Student: How does an antibody grip a helical surface where greasy patches lie between acidic and basic side chains? The target is a helix-turn-helix type 11 domain-containing protein from Eubacteriales.

Target sequence: MRSNMLAKLIREGNTSTDKIICCEIGRLFDRLSDYLYLYDMDKGTVFYGVFCLVFLNGENESYEEIASRLHVASRTVDRYVKSCNVFAKKLIAVEYPLLKKYDSP

Starting antibody Fv: VH: QVQLVQSGAEVKKPGASVKVSCETSGYTFFLDGISWVRQAPGHGLEWMGWINPSSGYTNYAQKLQGRVTMTTDTSTSTAYMELRSLRSDDTAVYYCARDRNPIIPGAYWGQGTLVTVSS VL: DIQMTQSPSSVSASVGDRVTITCRASQGVIIPLAWFQHKPGKAPKLLIYATRNLQSGVPSRFSGSGSGTDFTLTISSLQPEDFATYYCQQNNHRLGTFGQGTRLEIK

Predicted structure:
Amino acid sequence: MRSNMLAKLIREGNTSTDKIICCEIGRLFDRLSDYLYLYDMDKGTVFYGVFCLVFLNGENESYEEIASRLHVASRTVDRYVKSCNVFAKKLIAVEYPLLKKYDSP
Amino acid sequence: QVQLVQSGAEVKKPGASVKVSCETSGYTFFLDGISWVRQAPGHGLEWMGWINPSSGYTNYAQKLQGRVTMTTDTSTSTAYMELRSLRSDDTAVYYCARDRNPIIPGAYWGQGTLVTVSS
Amino acid sequence: DIQMTQSPSSVSASVGDRVTITCRASQGVIIPLAWFQHKPGKAPKLLIYATRNLQSGVPSRFSGSGSGTDFTLTISSLQPEDFATYYCQQNNHRLGTFGQGTRLEIK
């Protein structure tokens, strides 16, 4: 719960009436999606798949089902979810000042 | 209820430009995208490009790079697709579609706009 | 750009038949893979997104499967209203590509 900033941002994007904040969350997600896709192409990882299937696909698949689809262990999905949040925090710190208030505590 | 209403049919000569509008209504989702898709007579669906309606960020099909521009006007909730240097093989029905997020494309569609390019 | 190749290009089948349509990507690992139904004179209709998720209001006889570069749409028991052209679409990196389509004709 505490370490899952992307889930918090999704909830905010789905419930907030503040159009500026919702737009900024959308921009962050587009930017993160681009970064992860290119990272995977360079490194042979599956961060983009984990990001899409965990955060953009609602609750349609369990971590175990996602791991099976991506041909990785379930603990890899858990680890990559944490990494997606770290990447998001780094982007917020540098490029998305309006979203800093959602970066804890 | 999300609706997409497109501008009316157009007839153009080769070399001209066309600008199709797509007026949206209903709630917007924070991960929304507006896609443009066309279908020439006797052909399949062709993805033309996509725009983030809030930021204006775009991606275009490689085939159309340099000839297409997609824009939005947030004050009127309208997306636009402009295709320049028209050729006869640009004759098609042009659709706008609303993507709910990057993995849910084409959740809602406009009615289509016939663009005919003839001399 | 990623190219999507569908097979077969057309199929003729009877009401009640099981129909399978395949789609193959030229490269990459496709995550956002959708299936659309398109009937003459109407806008396309989303059937399945993210490979296997059924869109709201779509009959359960439609299903999707696959991973990597190879994907399948299945209609378990063909109905008269299923006469249409079917398209896959990949959308990796917000850069979409449709397959060429599969025309489904009822005998």
């Amino acid at each position: 719960m505490r370490s899952n900033m992307l889930a918090k941002l999704i909830r905010e994007g789905n419930t907030s009436t503040d159009k500026i904040i919702c737009c900024e969350i959308g921009r962050l997600f587009d930017r993160l999606s681009d970064y992860l896709y290119l990272y995977d192409m360079d490194k042979g990882t599956v961060f983009y798949g984990v990001f899409c299937l965990v955060f953009l696909n609602g609750e349609n698949e369990s971590y175990e089902e996602i791991a099976s689809r991506l041909h990785v262990a379930s603990r890899t999905v858990d680890r990559y979810v944490k990494s997606c949040n770290v990447f998001a925090k780094k982007l917020i710190a540098v490029e998305y000042p309006l979203l800093k208030k959602y970066d804890s505590p | 209820q999300v609706q997409l209403v497109q501008s009316g049919a157009e007839v153009k000569k080769p070399g001209a430009s066309v600008k199709v509008s797509c007026e949206t209504s209903g709630y917007t989702f924070f991960l929304d995208g507006i896609s443009w898709v066309r279908q020439a007579p006797g052909h399949g669906l062709e993805w033309m490009g996509w725009i983030n309606p809030s930021s204006g960020y775009t991606n275009y099909a490689q085939k159309l790079q340099g000839r297409v521009t997609m824009t939005t006007d947030t004050s009127t909730s309208t997306a636009y697709m402009e295709l320049r240097s028209l050729r006869s093989d640009d004759t098609a029905v042009y659709y706008c579609a609303r993507d709910r997020n990057p993995i849910i494309p084409g959740a809602y569609w406009g009615q289509g706009t016939l663009v005919t390019v003839s001399s | 750009d990623i190219q999507m190749t569908q097979s077969p290009s057309s199929v003729s089948a009877s009401v009640g038949d099981r129909v399978t349509i395949t789609c193959r990507a030229s490269q990459g690992v496709i995550i956002p893979l959708a299936w659309f139904q398109h009937k003459p004179g109407k806008a396309p209709k989303l059937l399945i997104y993210a490979t296997r998720n059924l869109q709201s209001g779509v009959p359960s006889r439609f299903s999707g499967s696959g991973s990597g570069t190879d994907f399948t749409l299945t209609i378990s028991s063909l109905q008269p209203e299923d006469f249409a052209t079917y398209y896959c679409q990949q959308n990796n990196h917000r850069l979409g590509t449709f397959g060429q389509g599969t025309r489904l004709e009822i005998k």

Tutor: It has to cover the nonpolar patches while finding partners for the charges. All structures and binding changes here are computed by a model, not measured. Numbering runs sequentially along each chain.

Student: The starting antibody is our working design. If heavy-chain Ser55Asn/Pro102Arg were the only difference, would binding remain the same?

Tutor: No, it is predicted to decrease. Position 55 still rests on target Arg27, and the new arginine keeps target Leu56 while adding a salt bridge to target Asp30. However, light-chain Arg52 loses its bridge to target Glu61, and light-chain Asn53 trades its hydrogen bond to target Asn57 for one to Arg69. The losses may outweigh the gains.

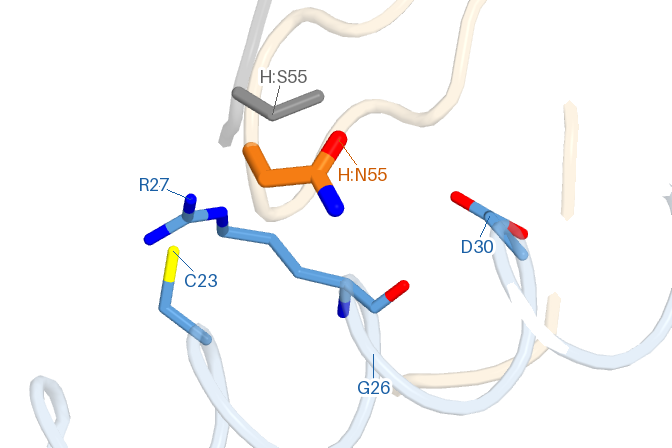
Heavy-chain Ser55Asn near target Arg27 and Asp30, with the old side chain gray, the new one orange and target residues blue. These views use one predicted model apiece and draw its polar contacts as dashes; the description keeps to bonds found in a majority of the models.

Student: Does light-chain Arg52Glu/Asn53Leu leave binding unchanged?

Tutor: No, predicted binding drops sharply. Arginine paired with target Glu61, whereas glutamate carries the same charge as that residue and finds no steady contact. Leucine leans on target Arg69 but cannot replace the hydrogen bond to Asn57. The pose shifts, and heavy-chain Asn101 and Ile103 lose contacts with target Leu56.

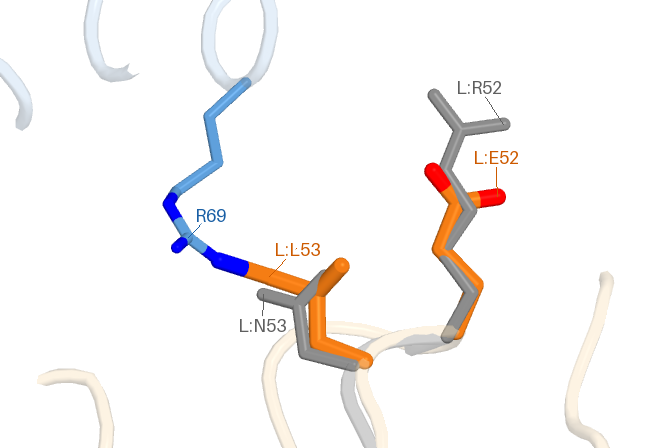
Light-chain Arg52Glu/Asn53Leu near target Arg69, with the old binder overlaid on the new pose.

Student: Which binds more tightly, heavy-chain Phe30Trp/Ser54Leu or the working design?

Tutor: The working design, by a wide predicted margin. Tryptophan keeps phenylalanine's contacts with target Ile10, Gly13 and Ile25, and adds more, including a hydrogen bond to Asn14. Leucine only grazes target Cys23, where serine sat snugly. The added bulk may be what shifts the pose, pulling light-chain Ile31 off target Tyr48 and Cys52.

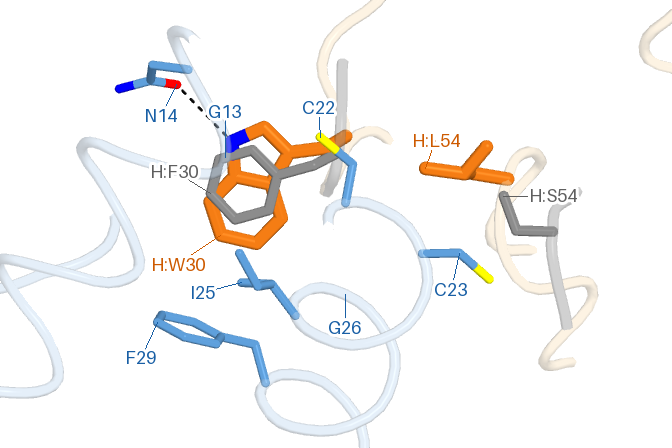
Heavy-chain Phe30Trp/Ser54Leu beside target Gly13, Asn14, Cys23 and Ile25.

Student: True or false: heavy-chain Phe30Val/Pro102Val/Ile103Val would favor binding.

Tutor: False; the model strongly disfavors it. Valine 30 exchanges the ring's contacts for target Cys22, valine 102 barely reaches target Leu56, on which proline rested, and valine 103 loses target Asn57. The pose moves too. Loosening two loops together may be the problem, but no single mutation can be blamed.

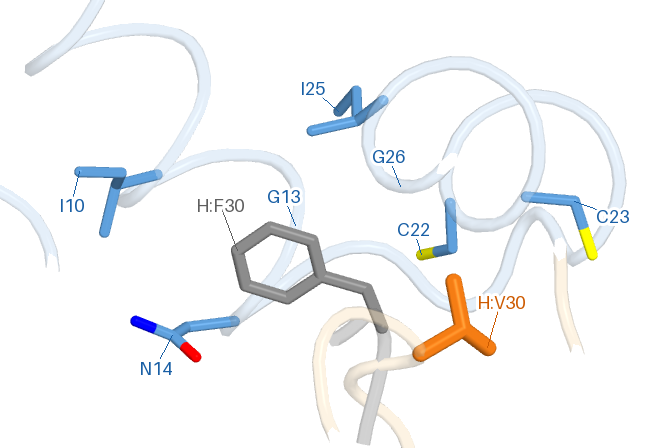
Heavy-chain Phe30Val among target Ile10, Gly13, Cys22 and Ile25.

Student: Does heavy-chain Phe30Val/Ile103Val with light-chain Asn92Tyr strengthen the hold?

Tutor: No, predicted binding gets much weaker. The original side chains touched target Ile25, Leu56 and Tyr37 respectively, among others. The variant has no reliable placement, so there are no new contacts to explain the result.

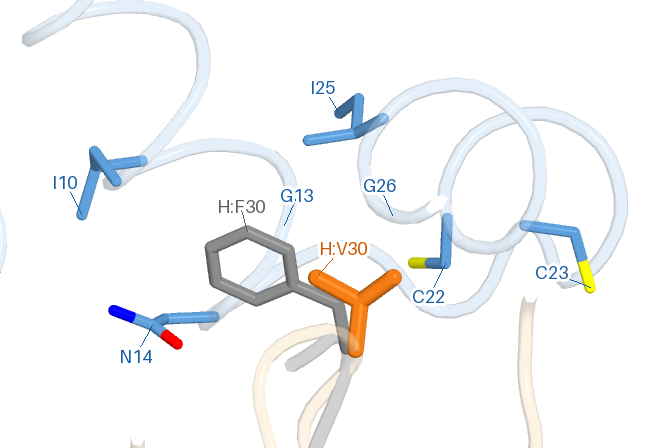
Heavy-chain Phe30Val with target Ile10, Gly13 and Ile25.

Student: Is heavy-chain Ser55Thr with light-chain Ile31Val/Asn92Tyr affinity-enhancing, affinity-reducing or affinity-neutral?

Tutor: Affinity-reducing, in the prediction. Threonine adds a hydrogen bond to target Asp30, and tyrosine adds one to target Asp40. But isoleucine lay against target Tyr48, Gly49, Cys52 and Leu53, and the shorter valine only brushes Gly49 and Cys52. New polar bonds perhaps cannot repay that lost nonpolar packing.

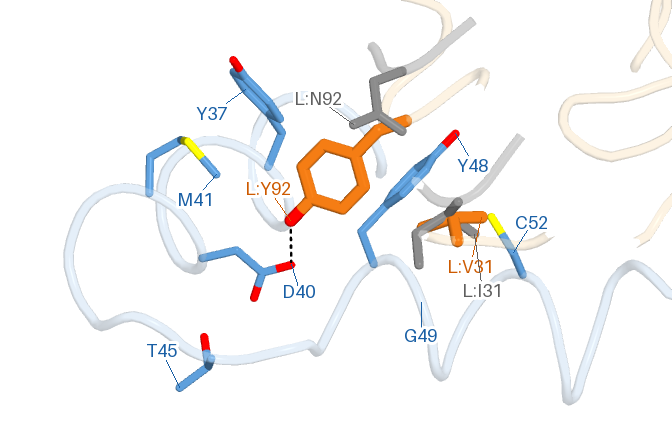
Light-chain Ile31Val/Asn92Tyr near target Tyr37, Asp40, Tyr48 and Cys52.

Student: With only heavy-chain Ile103Val and light-chain Asn92Gln changed, would binding stay the same?

Tutor: No, it is expected to fall steeply. Valine keeps target Cys52 and Asn57 but loses Leu56, while glutamine sits on target Tyr37 as asparagine did. Light-chain Ile31 also loses target Gly49. These modest changes do not explain so large a drop.

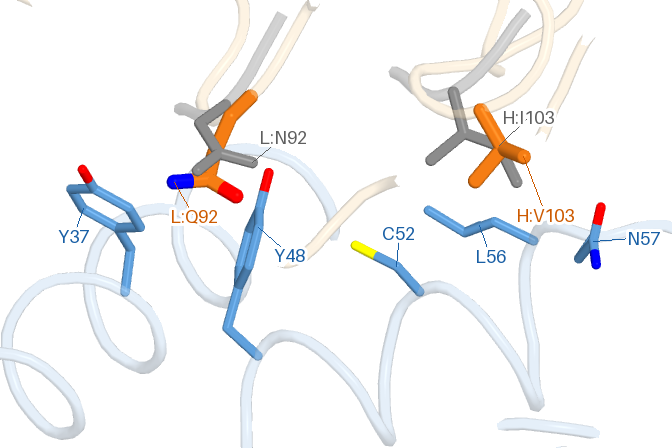
Heavy-chain Ile103Val and light-chain Asn92Gln with target Tyr37, Cys52, Leu56 and Asn57.

Student: Does heavy-chain Phe30Tyr with light-chain Arg52Ser/Asn92Ile leave binding unchanged?

Tutor: No, computed binding goes far down. Tyrosine leaves phenylalanine's patch for target Cys22, serine cannot bridge to target Glu61, and isoleucine loses target Tyr37. Light-chain Ile31 gives up most of its packing as well, so the damage looks widespread.

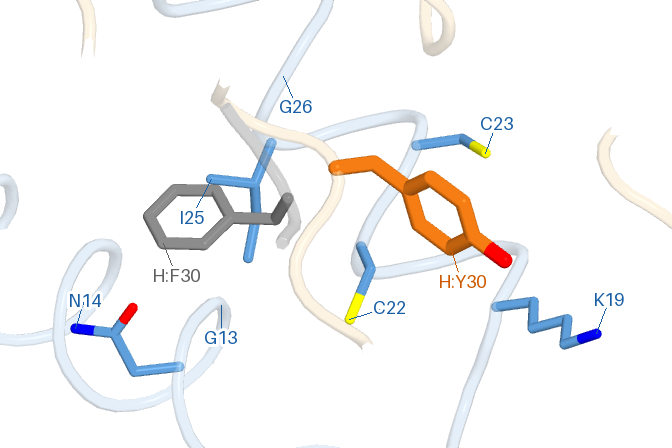
Heavy-chain Phe30Tyr near target Gly13, Cys22 and Ile25.

Student: Compare heavy-chain Asn52Met/Ser54Arg plus light-chain Thr51Ser with the working design. Which binds more tightly?

Tutor: The model much prefers the working design. Methionine cannot reproduce asparagine's hydrogen bond to target Asp30, and serine loses threonine's bond to target Arg69. Arginine bonds to the target backbone at Gly13 and Asn14, away from position 54's old neighbor, Cys23. The pose shifts, possibly to accommodate that long side chain.

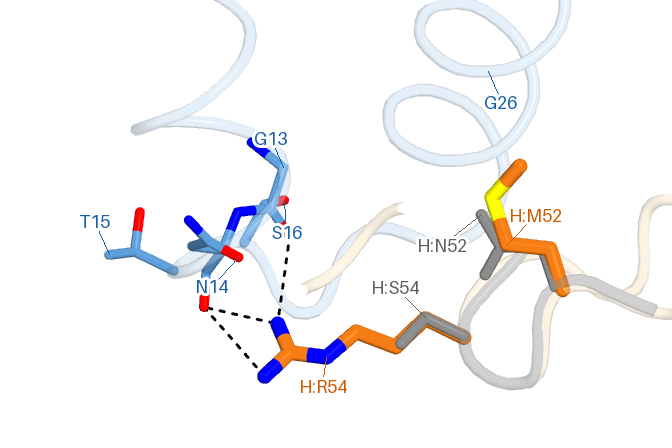
Heavy-chain Asn52Met/Ser54Arg near target Gly13, Asn14 and Gly26, with the old binder overlaid on the new pose.

Student: True or false: heavy-chain Phe30Trp/Ser54Asp/Pro102Gly would favor binding.

Tutor: False; it is predicted to disfavor binding heavily. No trustworthy pose emerges, so any reason is conjecture. Glycine removes the proline ring that lay on target Leu56 and may loosen the loop, while aspartate introduces charge by target Cys23 and tryptophan adds bulk by target Ile25.

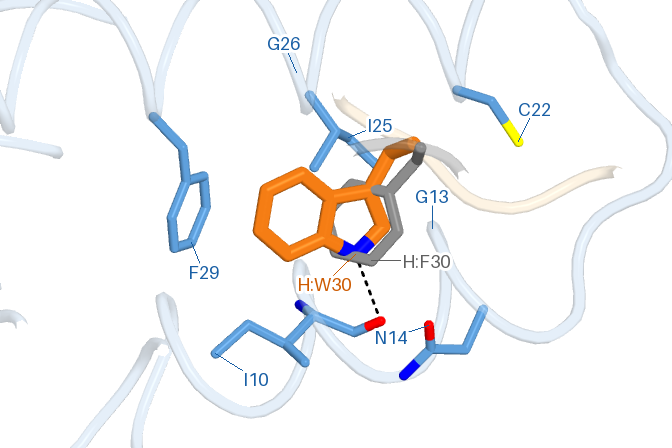
Heavy-chain Phe30Trp with target Ile10, Asn14, Ile25 and Phe29.

Student: Does heavy-chain Pro102Val with light-chain Arg52Gln strengthen the grip?

Tutor: No, modelled binding weakens. Valine again makes only glancing contact with target Leu56. Neutral glutamine forfeits the salt bridge to target Glu61 and finds no lasting partner. Arginine seems worth having here, even with the like-charged target Arg69 nearby.

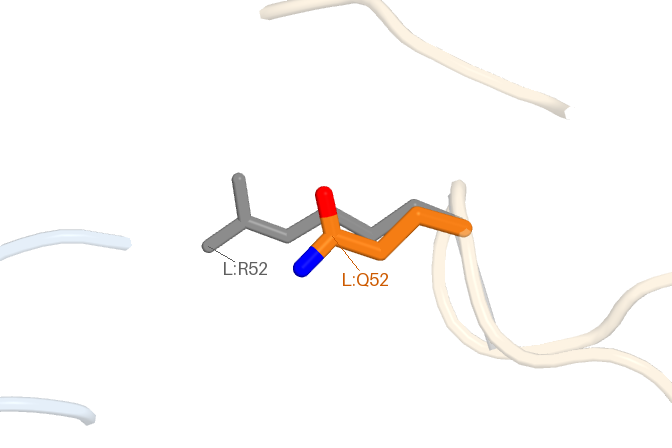
Light-chain Arg52Gln, with the old binder overlaid on the new pose and no target residue close enough to draw.

Student: How would you categorise heavy-chain Phe30Gly/Asn101Gln/Ile103Leu?

Tutor: As strongly affinity-reducing in the model, which cannot place it with confidence. Glycine leaves no side chain for target Ile10 and Ile25. The other mutations alter the reach of a hydrogen bond to target Leu56's backbone and the shape resting on Cys52. Which matters most is unresolved.

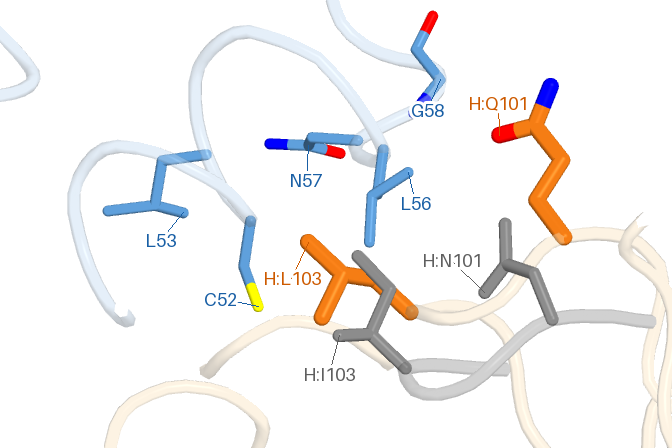
Heavy-chain Asn101Gln/Ile103Leu with target Cys52, Leu56 and Asn57.

Student: If heavy-chain Phe30Leu/Leu31Glu were the only difference, would binding hold steady?

Tutor: No, a large decrease is predicted, again without a dependable pose. Both original side chains covered nonpolar surface, with leucine 31 on target Phe29. Putting a carboxylate against that ring is plausibly costly, though this trial cannot separate the two mutations.

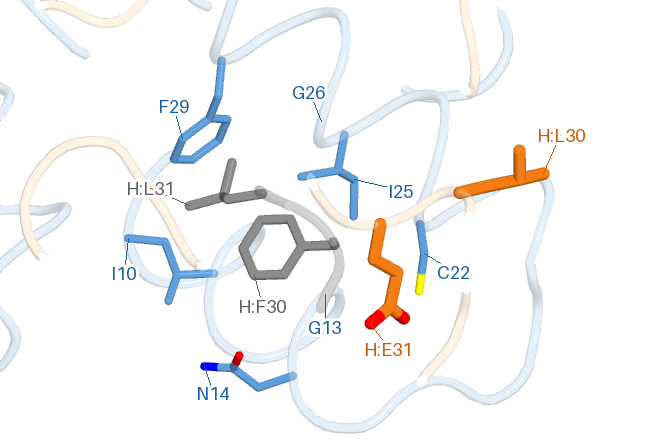
Heavy-chain Phe30Leu/Leu31Glu near target Ile10, Ile25 and Phe29, with the variant overlaid on the earlier pose.

Student: Does heavy-chain Asn101Ser with light-chain Ile31Val/His93Asn leave binding as it is?

Tutor: No, expected binding goes down greatly. Serine loses the bond to target Leu56's backbone, and valine again gives up isoleucine's close packing. Histidine hydrogen-bonded to target Asp34 and lay on Tyr37, whereas asparagine scarcely meets Asp34. All three replacements are smaller and probably fall short of their partners.

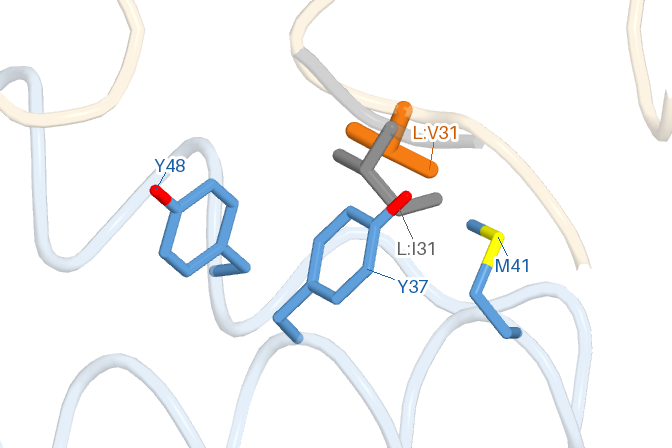
Light-chain Ile31Val near target Tyr37 and Tyr48, with the old binder overlaid on the new pose.

Student: Which binds more tightly, the working design or heavy-chain Phe30Val/Asn52Arg with light-chain Thr51Ala?

Tutor: The variant is predicted to, and it becomes the working design. Arginine turns the hydrogen bond with target Asp30 into a salt bridge and lies against Gly26. Valine nestles among target Gly13, Cys22 and Ile25, its backbone bonding to Asn14, while heavy-chain Leu31 picks up target Ile10. Alanine gives up the bond to target Arg69. The salt bridge is a plausible contributor, but it is not isolated, and Phe30Val fared badly in other combinations.

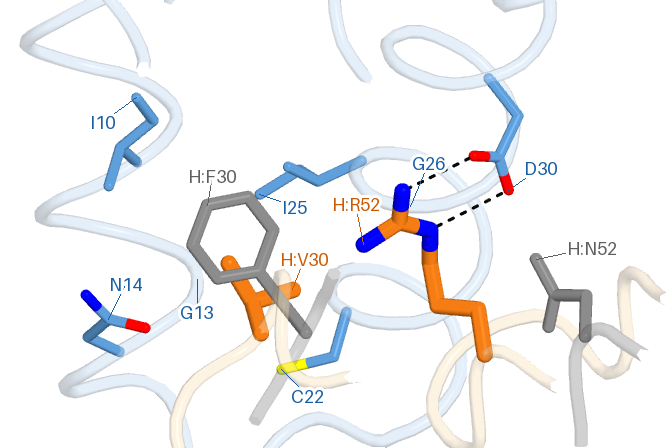
Heavy-chain Phe30Val/Asn52Arg with target Asn14, Cys22, Ile25 and Asp30.

Student: True or false: relative to this new working design, heavy-chain Ser55Thr/Ile103Val would favor binding.

Tutor: True, in the prediction, so both are kept. Threonine's extra methyl group may help it spread from target Arg27 onto Cys23 and Gly26. Valine retains target Cys52, Leu56 and Asn57, although heavy-chain Pro102 slips off Leu56 and hydrogen bonds to target Ser33 and Asp34 disappear. Both mutations appeared earlier in weaker variants, so their company seems to matter.

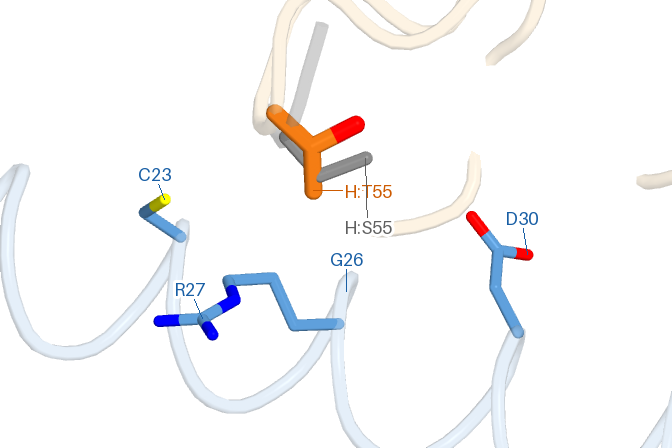
Heavy-chain Ser55Thr beside target Cys23, Gly26 and Arg27.

Student: Which design is best overall?

Tutor: The one carrying heavy-chain Phe30Val/Asn52Arg/Ser55Thr/Ile103Val and light-chain Thr51Ala. It has a confidently modelled interface and is predicted to bind better than the start.

Final sequence: VH: QVQLVQSGAEVKKPGASVKVSCETSGYTFVLDGISWVRQAPGHGLEWMGWIRPSTGYTNYAQKLQGRVTMTTDTSTSTAYMELRSLRSDDTAVYYCARDRNPVIPGAYWGQGTLVTVSS VL: DIQMTQSPSSVSASVGDRVTITCRASQGVIIPLAWFQHKPGKAPKLLIYAARNLQSGVPSRFSGSGSGTDFTLTISSLQPEDFATYYCQQNNHRLGTFGQGTRLEIK

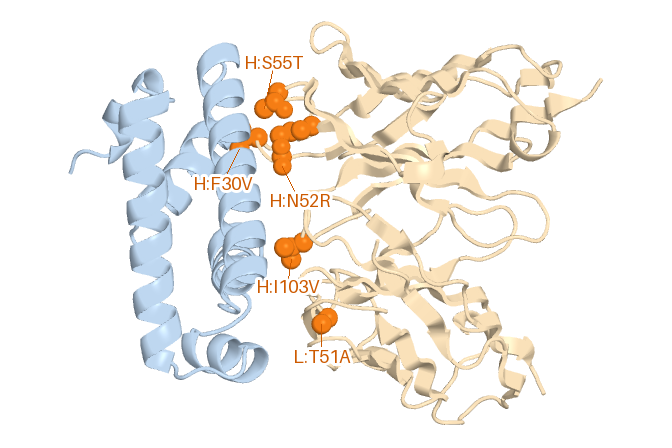
The whole final complex, with the target pale blue, the binder pale orange and the changed side chains as orange spheres.

Student: What does this target want from a binder?

Tutor: The predictions favor positive charges facing its acids: heavy-chain Arg52 at target Asp30, light-chain Arg94 at Asp30 and Asp34, and light-chain Arg52 at Glu61. They favor fitted nonpolar side chains, with heavy-chain Val30 and Leu31 over target Ile25, Ile10 and Phe29, and light-chain Ile31 and heavy-chain Val103 around target Cys52. Compact heavy-chain Thr55 suits the surface by target Gly26. Polar residues complete the grip: heavy-chain Asn101 at target Leu56's backbone, light-chain Asn53 at target Asn57, and light-chain Asn92 and His93 by target Tyr37.

They disfavor variants that enlarge heavy-chain 54, replace heavy-chain Pro102, put tryptophan at heavy-chain 30, shorten light-chain Ile31 or remove light-chain Arg52's positive charge. Every mutation came with others, so these preferences belong to combinations and remain inferences for any single position.